Engineer: What surface does this nanobody cover on its target, a RidA family protein?

The target sequence is MKTIHTDKAPAAVGPYSQAKIAGGFLFASGQVPINPETATVIEGGIEAQTEQVCKNIEAVLTEAGTDFSKVVKTTCFLADINDFKAFNEVYANYFISKPARSCVAVKDLPLGVSVEVEIIAEV

The starting nanobody is QLQLVESGGGLVQPGGSLRLSCEASGSISDIIVMAWYRQAPGKQRELVAWIWSDGVSLYADSVKGRFTISRDNAKNTVYLQMNSLRPEDTAIYYCAASEKVKGTITSHWGKGTPVTVSS

This is the structural model for those sequences.
């Protein structure tokens, strides 16, 4: 089992890793819209936040030696279901493999952000 | 509109304690999280602690067990109690608040309060 870490994605703050590789798959922590250089929440609405989430995911994928074409599963958490269309438009630019997906609205997300995305990818 | 004013910084010996305060003025009804960050000379700014509006808190590993974040909603104030201070805690400490209005997040920052731990 290999632990993945990159400074190009938000540092783990707590009892978790950015990702683990096991059994030929990457299991990544849910990504939130935090600037990895400053550890600050991205200002703006769902489009800006989803863009940063995808950039953070890209950094983890790259560190693991894989890419968006190898993503097999996403789990998407929205703070407001009404953001689904706009979220989906940004999401589609990145998740070109059309992974299996769950997308749900939740009561709260960490730091009050609007979106969090967790992935599983082949390595 | 939202203004954050930090206080309580200063010079302290290793092993000592300081308590930082961050008072929020202006409209605070939409604040969802308040946080302390720090920036040492020549280094990137780093997160120290968060506290959500309901009082749930989280800490960076480097300060866990030594620092405590808390809030006093009646005074619109967030505190950082810093115990067992070490020279590597020397930094400018910044208070930050995230406000969410109609799905849009805006961040506000204080001017910072310097903390020096002299070995």
């Amino acid at each position: 089992m290999k632990t993945i870490h990159t400074d190009k994605a938000p540092a783990a703050v707590g009892p978790y890793s950015q990702a683990k590789i096991a059994g030929g798959f990457l299991f990544a922590s849910g990504q939130v819209p935090i600037n990895p250089e400053t550890a600050t929440v991205i200002e703006g609405g769902i489009e800006a936040q989803t863009e940063q989430v995808c950039k953070n995911i890209e950094a983890v994928l790259t560190e693991a030696g894989t890419d968006f074409s190898k993503v097999v599963k996403t789990t998407c958490f929205l703070a407001d279901i009404n953001d689904f269309k706009a979220f989906n438009e940004v999401y589609a630019n990145y998740f070109i493999s059309k992974p299996a997906r769950s997308c749900v609205a939740v009561k709260d997300l960490p730091l009050g952000v609007s979106v969090e995305v967790e992935i599983i990818a082949e390595v | 509109q939202l203004q954050l004013v930090e206080s309580g910084g200063g010079l302290v010996q290793p092993g000592g304690s300081l308590r930082l305060s961050c008072e929020a003025s202006g409209s605070i009804s939409d604040i969802i999280v308040m946080a302390w960050y720090r920036q040492a000379p020549g280094k990137q700014r780093e997160l120290v602690a968060w506290i959500w509006s309901d009082g749930v808190s989280l800490y960076a590993d480097s300060v866990k067990g030594r620092f405590t974040i808390s809030r006093d909603n009646a005074k619109n104030t967030v505190y950082l109690q810093m115990n067992s201070l070490r020279p590597e805690d020397t930094a400018i400490y910044y208070c930050a608040a995230s406000e969410k209005v109609k799905g849009t997040i805006t961040s506000h920052w204080g001017k910072g309060t310097p903390v020096t731990v002299s070995s």

Analyst: It covers a patch made mostly of loops. Residues are numbered sequentially along each chain, without an antibody numbering scheme. On one side, binder Ile32 and Val33 in CDR1 and Trp50 and Trp52 in CDR2 gather around target Pro110, Leu111 and Gly112, while binder Leu47 and Trp50 meet target Val13. On the other, the target stretch from Ala39 to Gly44 lies against the binder's framework residues Tyr37 and Trp109 and its CDR3 residues Thr104, Ile105 and Ser107. Every structure and outcome discussed here is computed rather than measured.

Engineer: Take the best design so far as the reference, beginning with this one. What does the binder substitution Ser107→Arg do?

Analyst: It is predicted to be harmful. Ser107 rests against target Glu43 and hydrogen bonds to it through its own backbone. Arginine might seem a natural partner for a glutamate, but this candidate cannot be placed reliably on the target, so its contacts are unknown.

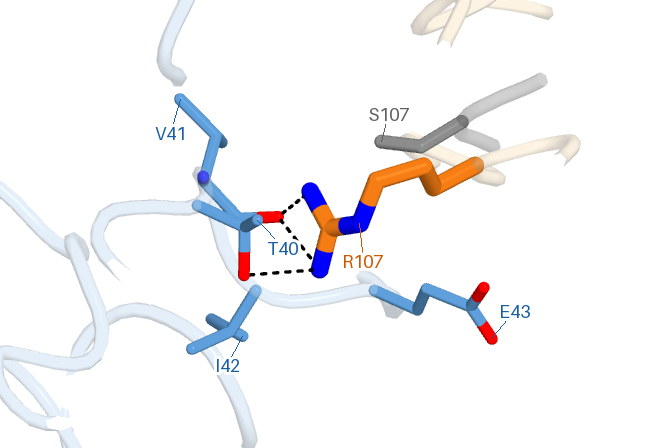
Ser107→Arg near target Thr40, Val41, Ile42 and Glu43, with the old side chain gray, the new one orange and target residues blue. Only one of the repeated predictions is pictured each time, with dashes for its possible hydrogen bonds; a bond that most other predictions lack is treated as absent in the text.

Engineer: And Ser107→Tyr?

Analyst: That candidate is far inferior by the score. Again no trustworthy pose emerges to compare with serine's hold on target Glu43. A large ring may be hard to accommodate where a small side chain sits close to the target.

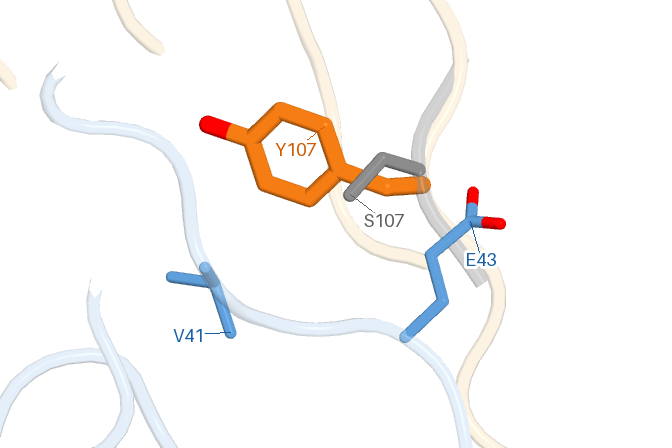
Ser107→Tyr, laid onto the earlier design's pose, beside target Val41 and Glu43.

Engineer: What about Ile32→Phe in CDR1?

Analyst: The modelled interaction gets weaker. Ile32 lies against target Gly112, where the surface is essentially backbone. Phenylalanine is also hydrophobic but longer and flatter, so shape could be the problem, although the candidate's placement is too uncertain to tell.

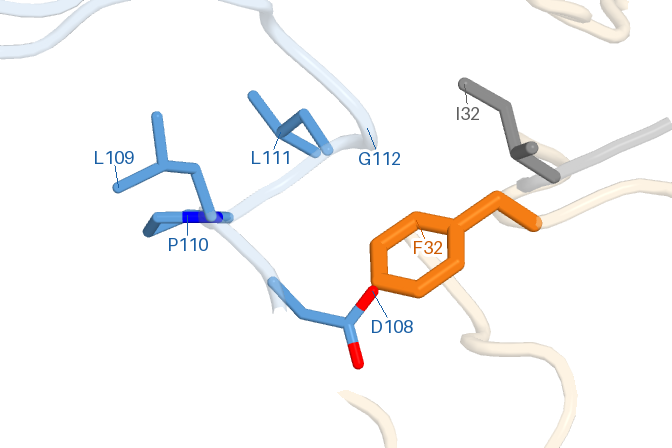
Ile32→Phe beside the target loop from Asp108 to Gly112.

Engineer: How does Trp50→Val fare in CDR2?

Analyst: It is inferior by the score. The broad tryptophan ring spans two hydrophobic target residues, Val13 and Leu111. Valine presumably cannot cover the same area, but there is no dependable pose to confirm that.

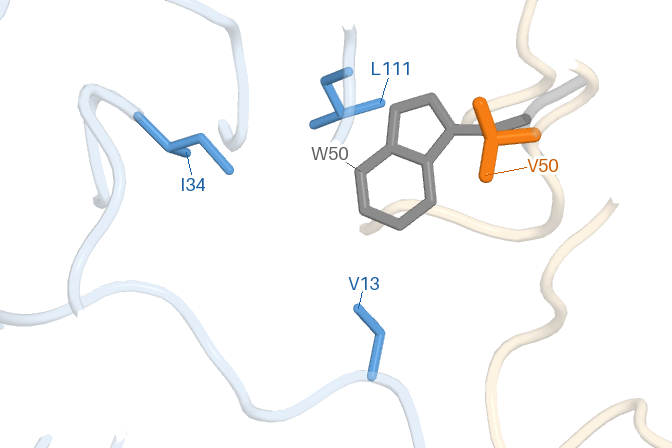
Trp50→Val with target Val13, Ile34 and Leu111.

Engineer: And Trp50→Leu?

Analyst: This is also predicted to be harmful, and the binding geometry is again unresolved. Leucine reaches farther than valine, yet hydrophobic character alone seems insufficient to replace the ring against target Val13 and Leu111. The starting design remains the reference.

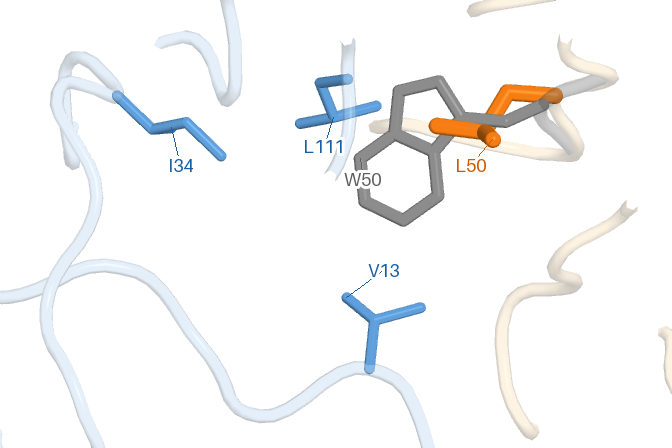
Trp50→Leu, laid onto the earlier design's pose, with target Val13, Ile34 and Leu111.

Engineer: What happens with Ser98→Tyr in CDR3?

Analyst: The modelled interaction gets stronger, and this candidate becomes the reference. Serine only grazes target Val41, whereas tyrosine lies against it and hydrogen bonds to its backbone. The likely advantage is reach, with a ring to cover the nonpolar side chain and a hydroxyl to meet the polar main chain. Binder Ser107 also gains another hydrogen bond to target Glu43.

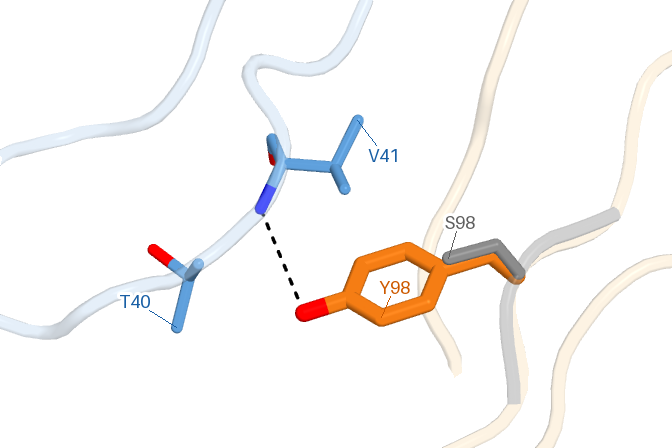
Ser98→Tyr beside target Thr40 and Val41.

Engineer: Farther along CDR3, what does Thr106→Lys do?

Analyst: It is predicted to be harmful. Both side chains merely brush target Glu43, so the positive charge earns no salt bridge. Next door, binder Ile105 trades its contact with target Val41 for one with Glu43, while binder Trp50 picks up contact with target Val13. Losing the hydrophobic pairing with Val41 may outweigh those gains.

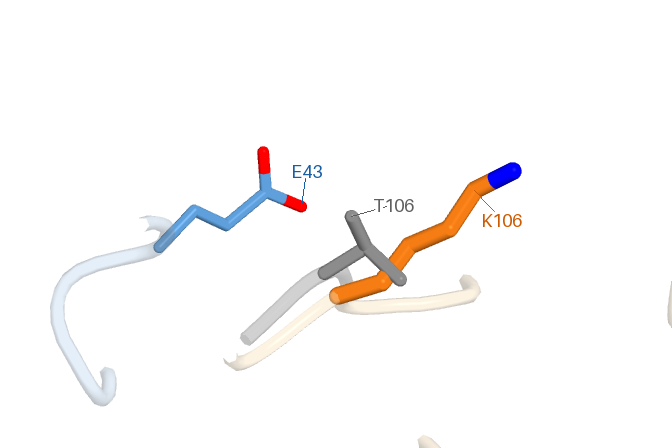
Thr106→Lys beside target Glu43.

Engineer: How about Ile31→Asn in CDR1?

Analyst: The candidate is superior by the score, so Asn31 joins Tyr98 in the reference. Neither isoleucine nor asparagine keeps a consistent contact with the target. Elsewhere, binder Leu47 settles against target Leu111, and binder Ile32 leaves target Gly112. The effect looks indirect, and these contacts do not clearly explain it.

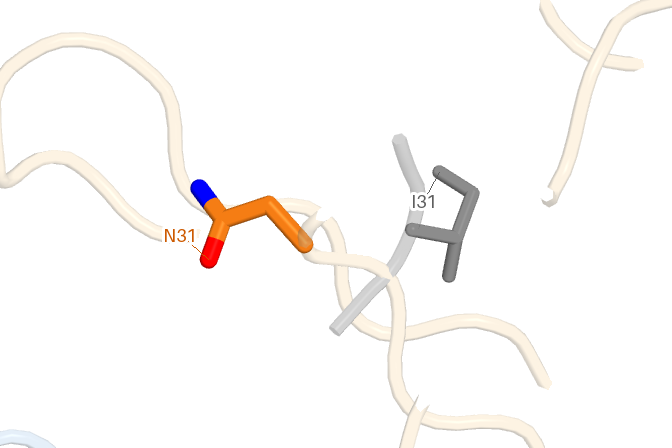
Ile31→Asn, with the old binder laid onto the new pose and no target residue close enough to draw.

Engineer: And Leu58→Ala in CDR2?

Analyst: It is predicted to be helpful and is carried forward too. Position 58 has no lasting target contact before or after, but binder Asp61 gains a backbone-to-backbone hydrogen bond with target Val13. Trimming the leucine may let the neighboring framework approach that target loop.

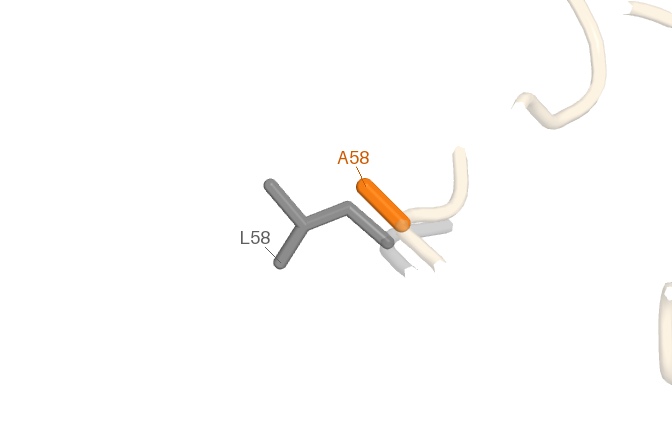
Leu58→Ala, with no target residue near enough to show.

Engineer: What does Tyr98→Thr do to this reference?

Analyst: The modelled interaction gets much weaker. Threonine only skims target Val41 and Leu111, giving up tyrosine's packing and hydrogen bond at Val41. Binder Lys100 loses its hydrogen bond to the backbone of target Gly112, and binder Ile105 shifts from target Val41 and Val113 to the more polar Glu43 and Gln49. This suggests that tyrosine also helps position the rest of CDR3.

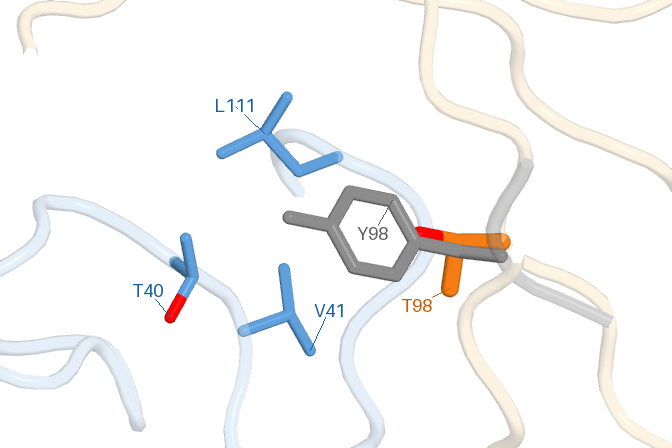
Tyr98→Thr with target Thr40, Val41 and Leu111.

Engineer: How does Trp50→Ile compare?

Analyst: By the score, it is far inferior. In the current reference, Trp50 covers target Pro110 and Leu111, while isoleucine reaches only Leu111. The backbone bond between binder Asp61 and target Val13 also disappears, although binder Tyr98 gains contact with Leu111. As with valine and leucine, a smaller aliphatic group seems a poor stand-in for the broad ring.

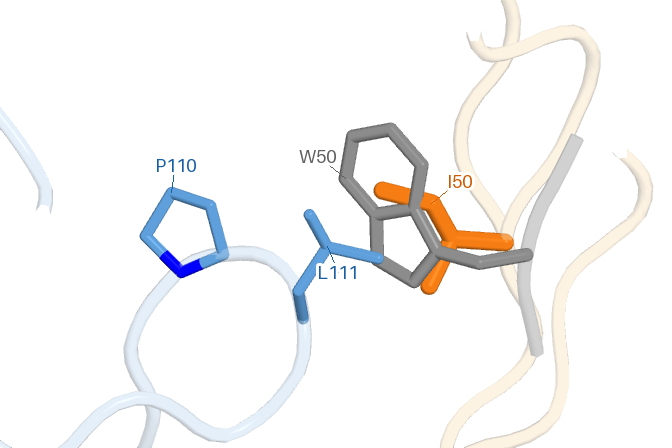
Trp50→Ile beside target Pro110 and Leu111.

Engineer: What about Thr106→Arg?

Analyst: It is predicted to be harmless, with no clear gain, so the reference keeps threonine. Arginine, like threonine, makes only glancing contact with target Glu43. Neither it nor lysine forms a salt bridge here, and their different outcomes suggest that charge alone does not account for lysine's penalty.

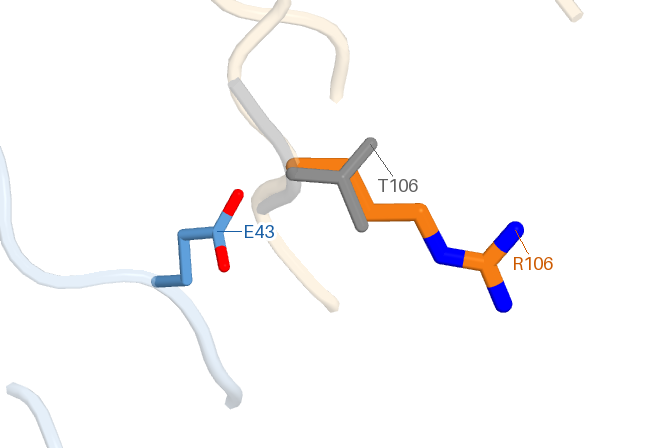
Thr106→Arg beside target Glu43.

Engineer: And Val33→Ile in CDR1?

Analyst: The modelled interaction weakens. Isoleucine keeps valine's contact with target Leu111 and adds Gly112, but binder Trp52 loses its hydrogen bond to the backbone of target Leu109. Binder Asp54 also moves away from the like-charged target Asp108, which should be a relief. The extra carbon may nudge this loop away from CDR2, costing more than it gains.

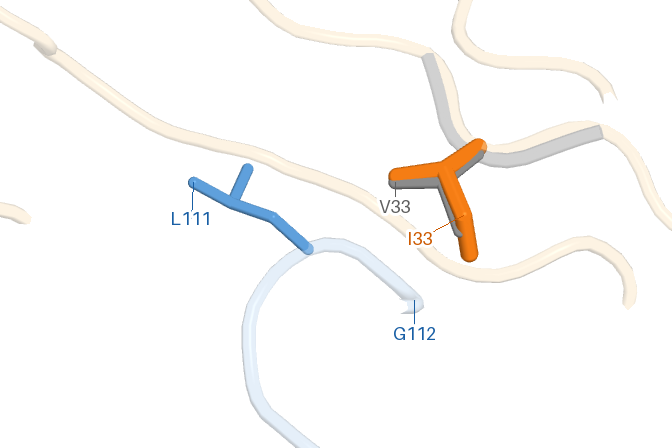
Val33→Ile with target Leu111 and Gly112.

Engineer: What is the result of Tyr98→Asp?

Analyst: It is predicted to be very harmful. Aspartate hardly reaches target Val41 and puts a charge where the ring meets a nonpolar side chain. Beyond tyrosine's own hydrogen bond, those from binder Tyr37 and Trp52 to the backbones of target Ala39 and Leu109 are lost. Binder Asp54 again parts from target Asp108, so the disturbance appears to span both sides of the site.

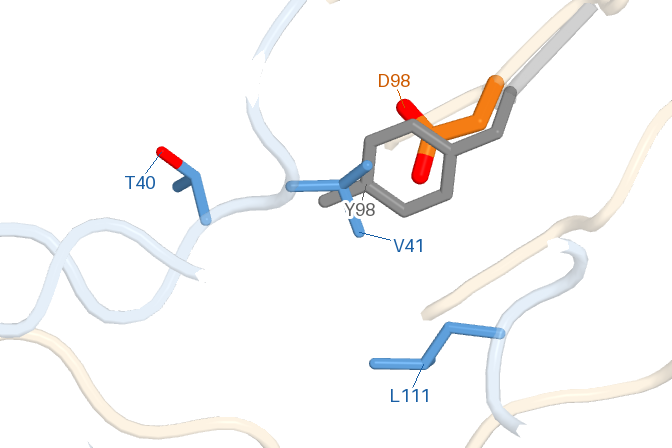
Tyr98→Asp with target Thr40, Val41 and Leu111.

Engineer: How does Ser107→Arg behave on the current reference?

Analyst: It is inferior by the score here too. Arginine keeps serine's packing and backbone hydrogen bond with target Glu43, and replaces the side-chain hydrogen bond with a salt bridge. It also lies against target Thr40 and hydrogen bonds to both Thr40 and the backbone of Val41. These richer contacts do not explain the result, though confining a long, charged side chain may carry a cost.

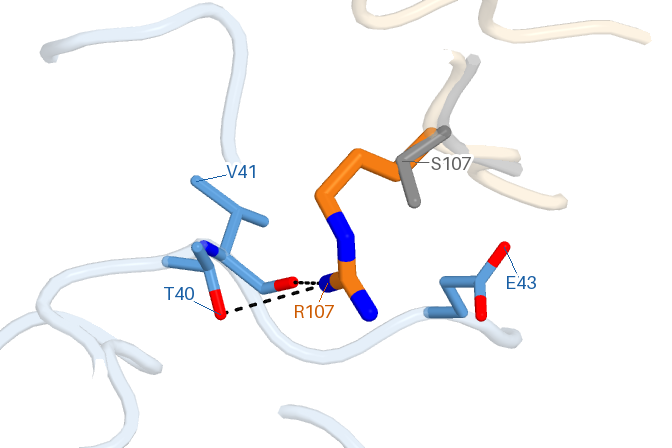
Ser107→Arg with target Thr40, Val41 and Glu43.

Engineer: And Tyr98→Gln?

Analyst: The modelled interaction gets weaker. Glutamine still rests on target Val41 but lacks tyrosine's bond to its backbone. Binder Tyr37 loses its packing against target Ala39, and binder Ser107 loses a hydrogen bond to target Glu43. Retaining the Val41 contact may be why glutamine costs less than threonine or aspartate.

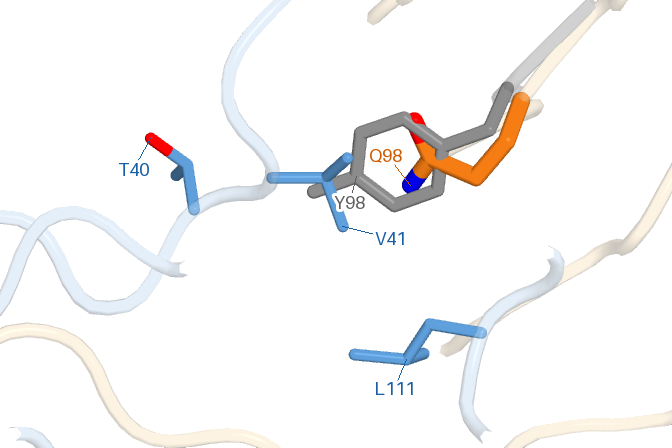
Tyr98→Gln with target Thr40, Val41 and Leu111.

Engineer: Which design comes out best overall?

Analyst: The one carrying Ile31→Asn/Leu58→Ala/Ser98→Tyr. It is far superior to the start by the score, and its interface is predicted with confidence.

Its sequence is QLQLVESGGGLVQPGGSLRLSCEASGSISDNIVMAWYRQAPGKQRELVAWIWSDGVSAYADSVKGRFTISRDNAKNTVYLQMNSLRPEDTAIYYCAAYEKVKGTITSHWGKGTPVTVSS

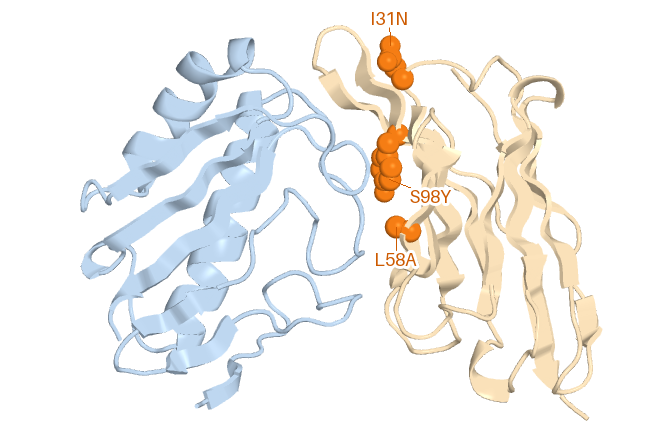
The whole final complex, with the target pale blue, the binder pale orange and the side chains of Asn31, Ala58 and Tyr98 as orange spheres.

Engineer: So what does this target want from a binder?

Analyst: The predictions favor aromatic side chains against its hydrophobic loop residues, supported by hydrogen bonds to its backbone. Binder position 98 does best with tyrosine, which supplies both at target Val41. Position 50 favors tryptophan over target Pro110 and Leu111, with the compact binder Val33 alongside. Binder Tyr37, Trp52, Asp61, Lys100 and Ile105 all bond to the target backbone in the model, though no substitution tests them.

Serine is preferred at binder position 107, against target Glu43. At positions 31 and 58, which lack steady contacts, asparagine and alanine are favored over the larger hydrophobic residues, apparently indirectly.

The predictions argue against smaller aliphatic residues at 50, threonine, aspartate or glutamine at 98, and added bulk at 32, 33 or 107. They also give no reason to put a positive charge at 106 or 107 simply because target Glu43 is nearby.